Changing a nanobody against dihydrofolate reductase

The starting design is a 123-residue nanobody that sits against bacterial dihydrofolate reductase, making contact largely through CDR3. All structures and outcomes here are a structural model's predictions, plausible but unmeasured.

Target: MLSIIVAFDQNRLIGKDNKMPWHFKEDLRYFKEVTIGHKVVMGRKTFESIVSYIGGPLPERDNIVLSRNLFPNDEVESFKSIDDFLNVYKDHDEEVFIIGGKTIYEQLLPFAKRLYITHIEQEYEGDTYFPNVNYDQYIKLNERQSGVLRFCVYERRIKDEQ

Starting design: QVQLVESGGGVVQPGRSLRLSCAASGFTISDYLMGWYRQAPGKQRELVASIEAKGGKKNYADSVKGRFTISRDNSKNTMYLQMNSLKPEDTAVYYCARIDELRALSGGGPDYWGQGTQVTVSS

Predicted structure:
């Protein structure tokens, strides 16, 4: 089962100059609590950024990297295409979390069964946005407010067969 | 109250070894992801090695793999960098740091830095 986890502001902003324009410890703690012990999938740029800061993959999670170009890291599982990744993980028994960046969110949003969205109830300036979400396609499973953060979990509706 | 103090830098000839130490206070070193970074003149600060809190998994930049070893001694609350087969391109100020891996998601990493120790490799 594929899930997205993301935090964005009132305009769906997710970044500025390849960084988040905010720092909310509670959201980062939530990210860890939701994803720890699970597989996480990300684009090559996101993975390389993490490695540049901490020296390796996100600890205590199986990291999966999507890269069209040769990816010479044997430490993590990788796929050269979205289709190859989906052939393995689209109907995987355990939850696999899509953690970004923008291109990976755009390509995998149609296949995500659940959306873990932290709505930041403020406006920031930036250059990178999460794609539009048609919330009519989802049921809100739960919601928790903490200051300006609204933690929501949405699940994709099962379409009726006619 | 969190402090990191590096020591063991110096001037050495190519092919020789140095051992850097990072004494930590104000926290327990084994509870955190810890790292060594370096900054050569005119260059950006770069990660050299890190050691994970749980399990002590060690990570290395490609440029130092096989030559440098990160370690820690929890009884002394101290991290080390053993640098063997030193090359002129290893010349830099070396910093120890405490890393919050979750800050890497927002474009950061270390939340505390030491003052740095100079390593110079020259003939």
């Amino acid at each position: 089962m594929l899930s997205i986890i993301v935090a964005f502001d009132q305009n769906r902003l997710i970044g500025k100059d390849n960084k988040m324009p905010w720092h909310f410890k509670e959201d980062l703690r939530y990210f860890k609590e939701v994803t720890i012990g699970h597989k996480v999938v990300m684009g090559r740029k996101t993975f390389e950024s993490i490695v540049s800061y901490i020296g390796g993959p996100l600890p205590e999670r199986d990291n999966i990297v999507l890269s069209r170009n040769l990816f010479p890291n044997d430490e993590v599982e990788s796929f050269k295409s979205i289709d190859d990744f989906l052939n393995v993980y689209k109907d995987h028994d355990e939850e696999v979390f899509i953690i970004g960046g923008k291109t990976i969110y755009e390509q995998l949003l149609p296949f995500a069964k659940r959306l873990y969205i932290t709505h930041i109830e403020q406006e920031y300036e930036g250059d990178t946005y999460f794609p539009n979400v048609n919330y009519d396609q989802y049921i809100k499973l739960n919601e928790r407010q903490s200051g300006v953060l609204r933690f929501c979990v949405y699940e994709r509706r099962i379409k009726d067969e006619q | 109250q969190v402090q990191l103090v590096e020591s063991g830098g110096g001037v050495v000839q190519p092919g020789r070894s140095l051992r850097l130490s990072c004494a930590a206070s104000g926290f327990t070193i084994s509870d955190y992801l810890m790292g060594w970074y370096r900054q050569a003149p005119g260059k950006q600060r770069e990660l050299v090695a890190s050691i994970e809190a749980k399990g002590g998994k060690k990570n290395y930049a490609d440029s130092v793999k096989g030559r440098f070893t990160i370690s820690r001694d929890n009884s002394k609350n101290t991290m080390y960098l053993q640098m063997n087969s030193l090359k002129p391109e290893d010349t830099a100020v070396y910093y120890c740091a405490r890393i919050d891996e979750l800050r890497a998601l927002s474009g950061g990493g270390p939340d505390y830095w030491g003052q740095g120790t100079q390593v110079t490799v020259s003939s």

Numbering runs sequentially along each chain, without an antibody scheme. In CDR3, binder L102, L105 and S106 cover a hydrophobic surface formed by target M20, L28, F31, I50 and L58. Binder L33, Y37, L47 and S50 gather around target Y53 and I54, while CDR2 lysines pair with target E60 and E75. Each candidate is built on the running best, and its changes are dropped unless stated otherwise.

1. N59P and I99L alter binder residues touching target G55 and I54, respectively. I'd call the pair a predicted loser for binding. Both contacts survive, but binder K54 loses its salt bridge to target E60. Neither change can be blamed alone.

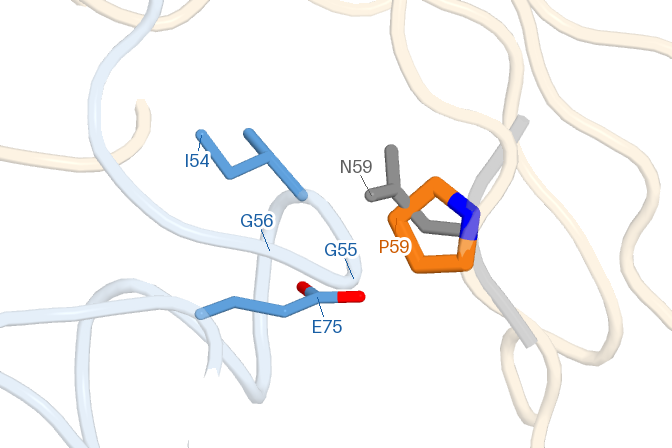
N59P near target I54, G55 and G56, with the old side chain gray, the new one orange and target residues blue. Each close-up shows one of several predicted models, with close polar atoms joined by dashes; the text follows the consensus of the predictions, so the two can differ.

2. S106V replaces a CDR3 serine resting against target M20. Predicted affinity stands about level with that of the running best. Valine also reaches target H23, but the salt bridge to target E60 disappears, perhaps cancelling the gain.

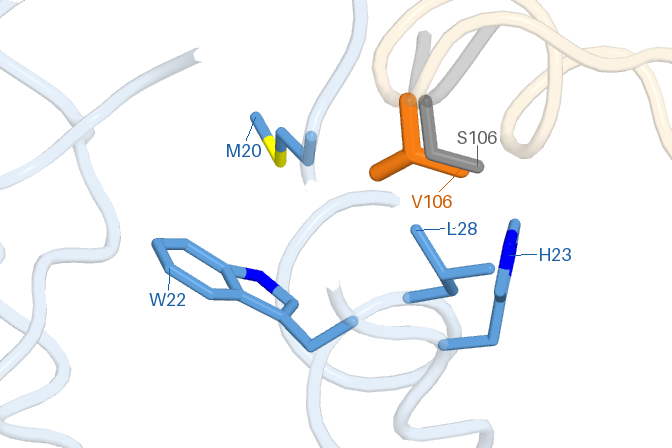
S106V beside target M20, W22, H23 and L28.

3. L33E puts an acid where a CDR1 leucine meets target I54. Against the running best, modelled binding is much weaker. Glutamate still touches I54, so the likely cost is holding a charge against a hydrophobic side chain.

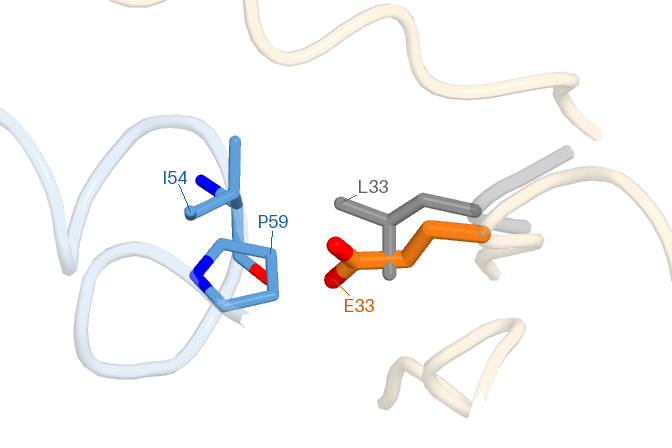
L33E beside target I54 and P59.

4. Let's talk about S106L, at the serine next to target M20. It helps predicted binding and is carried forward. Leucine contacts target M20, H23 and L28, and its backbone hydrogen-bonds to that of M20. This snugger fit probably outweighs a lost salt bridge to target K32.

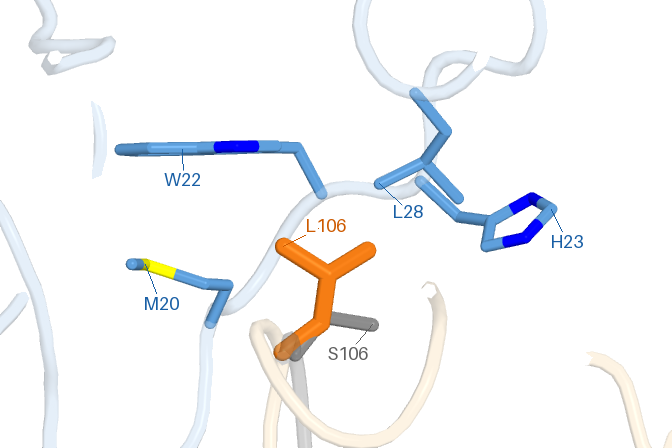
S106L beside target M20, W22, H23 and L28.

5. L102Y and G108N replace a CDR3 leucine touching target L28, F31 and K32 and a glycine grazing target Y53. This binder is expected to bind far more avidly than the running best, and both changes are kept. Tyrosine lies against L28 and F31, while asparagine meets target K19 and M20 and hydrogen-bonds to the M20 backbone. Either or both could explain the gain.

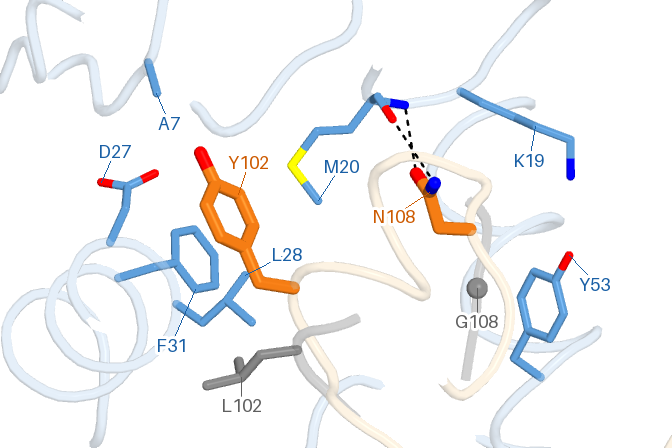
L102Y and G108N among target K19, M20, L28, F31 and Y53.

6. A104V enlarges a CDR3 alanine that touches target Y53 and I54 and bonds through its backbone to target S49. Its computed effect is to reduce binding sharply. Valine adds target I50, but binder L105 loses that contact, and the backbone bonds from binder 104 and 107 to S49 vanish. The extra bulk probably displaces the loop.

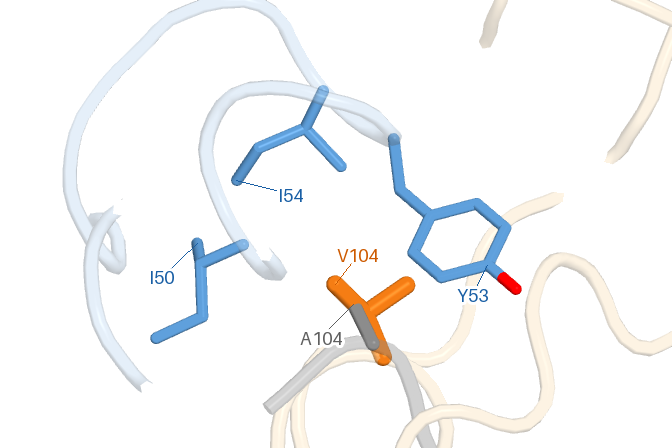
A104V beside target I50, Y53 and I54.

7. Y102A removes the ring lying against target L28 and F31. I'd call it a heavy loser for predicted binding. Alanine keeps L28 but loses F31, suggesting that this hydrophobic site needs a large side chain.

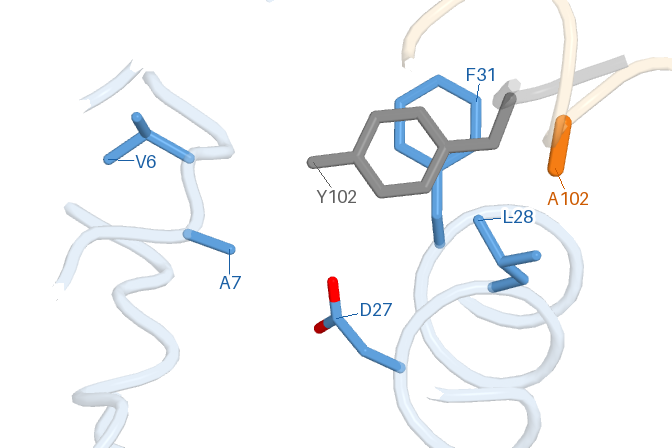
Y102A near target D27, L28 and F31.

8. N108G restores glycine where asparagine meets target K19 and M20. Predicted affinity stands far below that of the running best. Those contacts and the hydrogen bond to M20 go, leaving only a brush with target Y53. This reversal isolates asparagine as an important contributor.

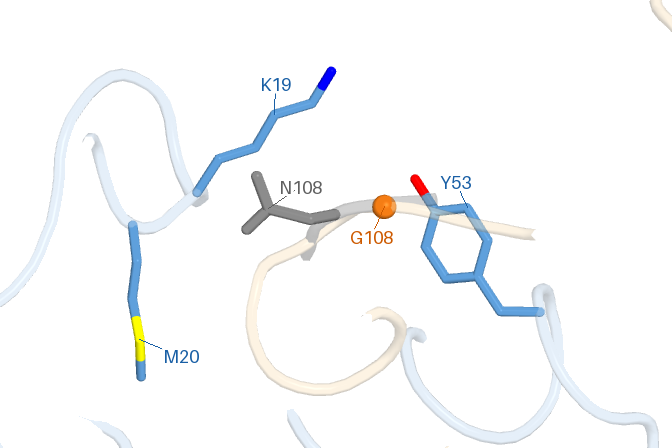
N108G near target K19, M20 and Y53.

9. G107A and D111Y alter a CDR3 glycine whose backbone bonds to target K19, S49 and Y53, and an aspartate skimming target H23. Versus the running best, computed binding is much weaker. Tyrosine settles against H23, but alanine loses glycine's hydrogen bonds. That loss is a plausible cause, though the changes are not separated.

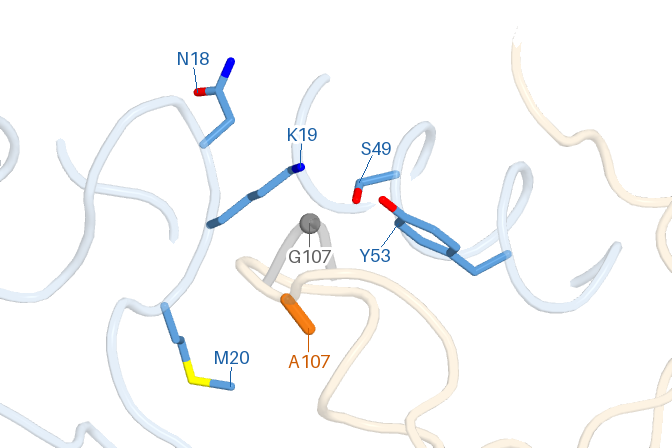
G107A near target N18, K19, S49 and Y53.

10. Consider binder I99L alone, at a CDR3 position now only grazing target Y53 and I54. It hurts predicted binding. Leucine rests on I54, but binder L47, D100 and R103 lose contacts with target Y53, L28 and H23, respectively. A local gain may disturb the wider fit.

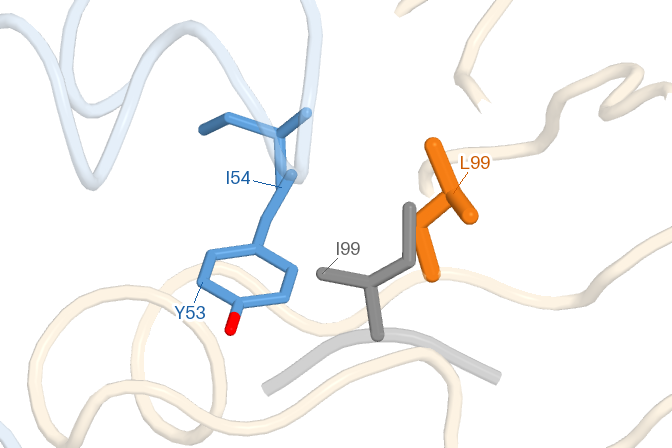
Binder I99L beside target Y53 and I54.

11. K57F replaces the CDR2 lysine paired with target E75. The binder is expected to bind about as avidly as the running best. Phenylalanine finds no lasting partner, so this salt bridge appears dispensable.

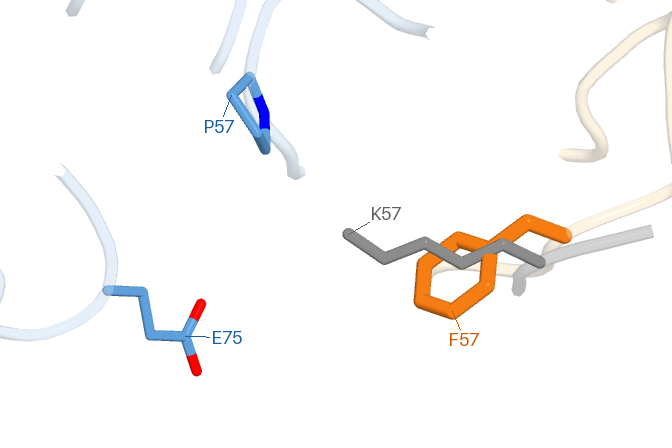
K57F near target P57 and E75.

12. E101Y replaces a CDR3 glutamate that touches target L58 and forms a salt bridge with target R61. The modelled effect is to reduce binding greatly. Tyrosine spreads over target I54, L58, P59 and R61 and hydrogen-bonds to R61, but this broader contact apparently cannot replace the charge pair.

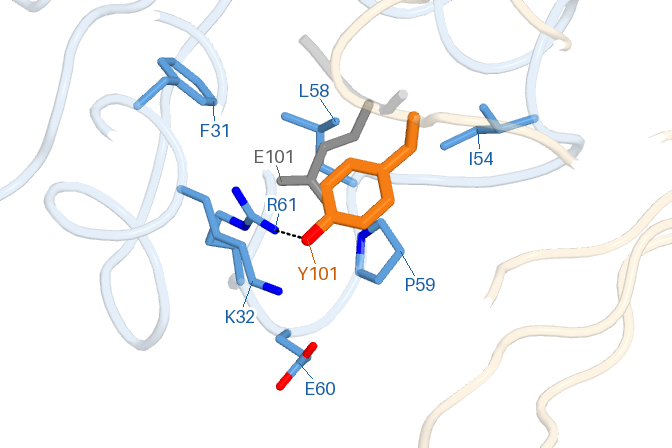
E101Y among target I54, L58, P59 and R61.

13. N108F puts a ring where asparagine touches target K19 and bonds to the target M20 backbone. I'd call it a predicted loser by a wide margin. Phenylalanine keeps only its packing against M20. Its side chain cannot hydrogen-bond, which probably explains why it fails as glycine does.

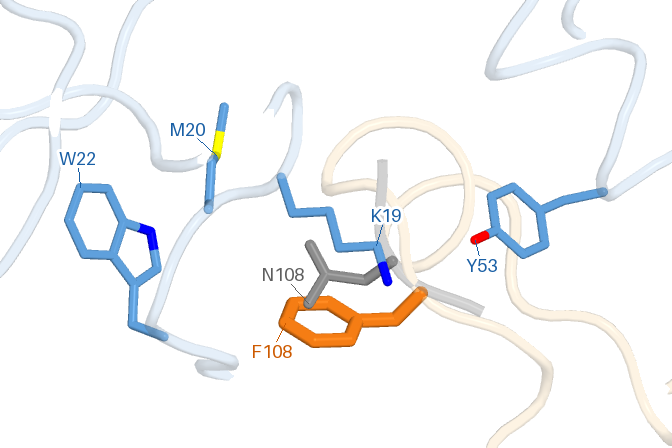
N108F near target K19, M20 and W22.

14. E52L and L106I alter a CDR2 glutamate against target P59 and the leucine against target M20. Computed affinity stands far below that of the running best. The P59 contact persists and isoleucine touches target M20, H23 and L28, but the backbone bond to M20 is gone. Valine also lacks that bond, so branching near the backbone may interfere, although E52L could share the blame.

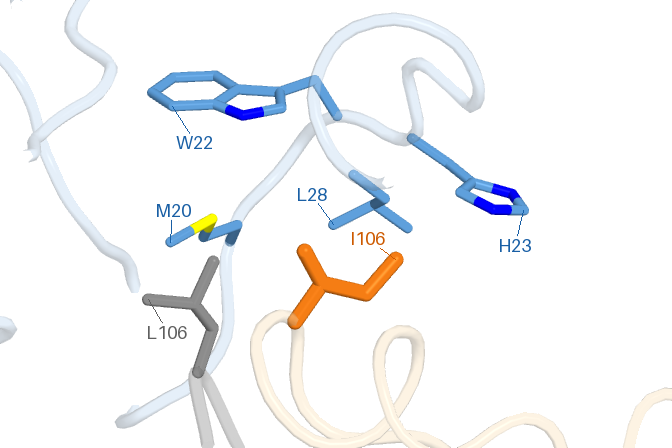
L106I beside target M20, W22, H23 and L28.

15. L33I and E52T change binder residues touching target I54 and P59, respectively. Against the running best, predicted binding is roughly equivalent. Both contacts remain and isoleucine also reaches P59, while the salt bridge to target E60 is lost. Keeping position 33 hydrophobic probably makes the swap tolerable.

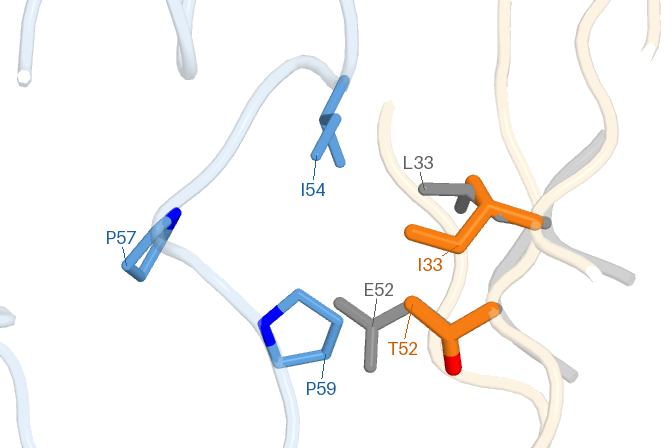
L33I and E52T near target I54, P57 and P59.

16. Let's talk about G107K, at the glycine bonded to target K19, S49 and Y53. It badly hurts modelled binding. Lysine hydrogen-bonds to target N18 and keeps the backbone bond to Y53, but loses those to K19 and S49. A side chain here seems to prevent the backbone's close fit.

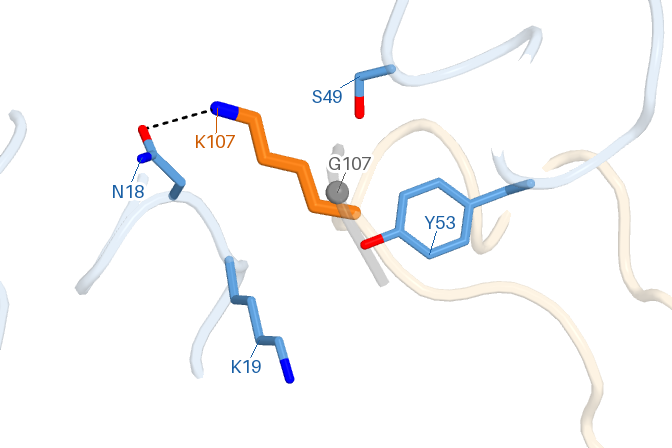
G107K among target N18, K19, S49 and Y53.

17. G107Y and N108R replace that same glycine and the asparagine against target K19 and M20. This binder is predicted to bind less avidly than the running best. Tyrosine makes broad contact but retains only the backbone bond to target Y53. Arginine bonds to the backbones of target M20 and W22, which may soften the loss, though the two effects cannot be separated.

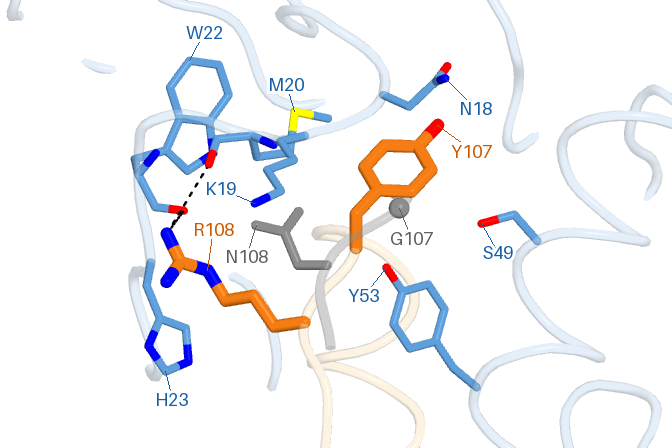
G107Y and N108R among target N18, K19, M20, W22, S49 and Y53.

18. L105V shortens a CDR3 leucine nestled among target F31, T46, I50 and I99. Its predicted effect is to improve binding, and it is kept. Valine trades T46 for target L58 and retains the rest. The smaller side chain may fit more easily, but the contacts alone do not explain the gain.

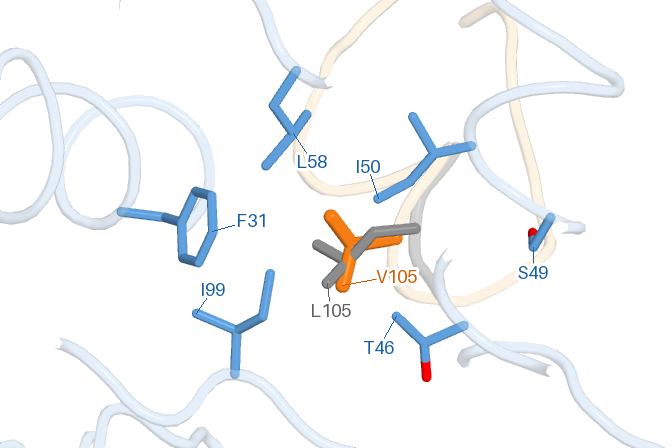
L105V among target F31, T46, I50, L58 and I99.

The overall best carries L102Y, L105V, S106L and G108N. It is predicted to bind far better than the starting design, with a confidently modelled interface.

Final design: QVQLVESGGGVVQPGRSLRLSCAASGFTISDYLMGWYRQAPGKQRELVASIEAKGGKKNYADSVKGRFTISRDNSKNTMYLQMNSLKPEDTAVYYCARIDEYRAVLGNGPDYWGQGTQVTVSS

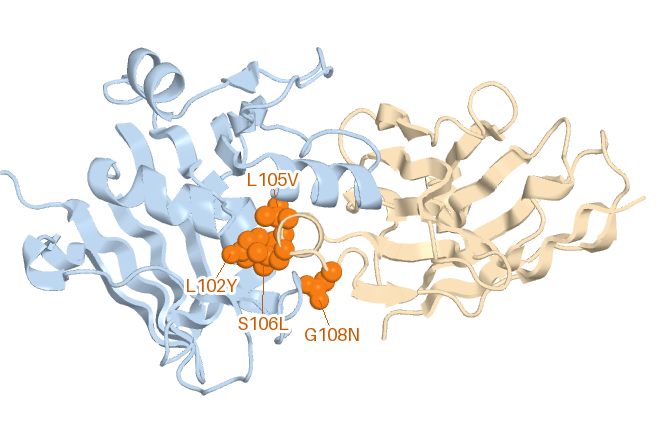
The final complex, with the target pale blue, the binder pale orange and side chains that differ from the start as orange spheres.

The predictions favor a CDR3 that combines hydrophobic fit with backbone hydrogen bonds. On the binder, that means a large side chain such as tyrosine at 102 against target L28 and F31, a compact valine at 105 near target F31 and I50, and leucine at 106 along target M20. Asparagine at 108 supplies a hydrogen bond to the M20 backbone, and glutamate at 101 pairs with target R61. Outside CDR3, a hydrophobic residue at binder 33 covers target I54, while framework Y37, L47 and S50 hold the same stretch of the target.

The predictions argue against enlarging binder A104 or G107, putting an acid at 33 or leucine at 99, and removing the charge at 101 or the hydrogen bond at 108. Binder 57 is more forgiving. Within CDR3, extra contact generally does not repay the loss of a backbone hydrogen bond.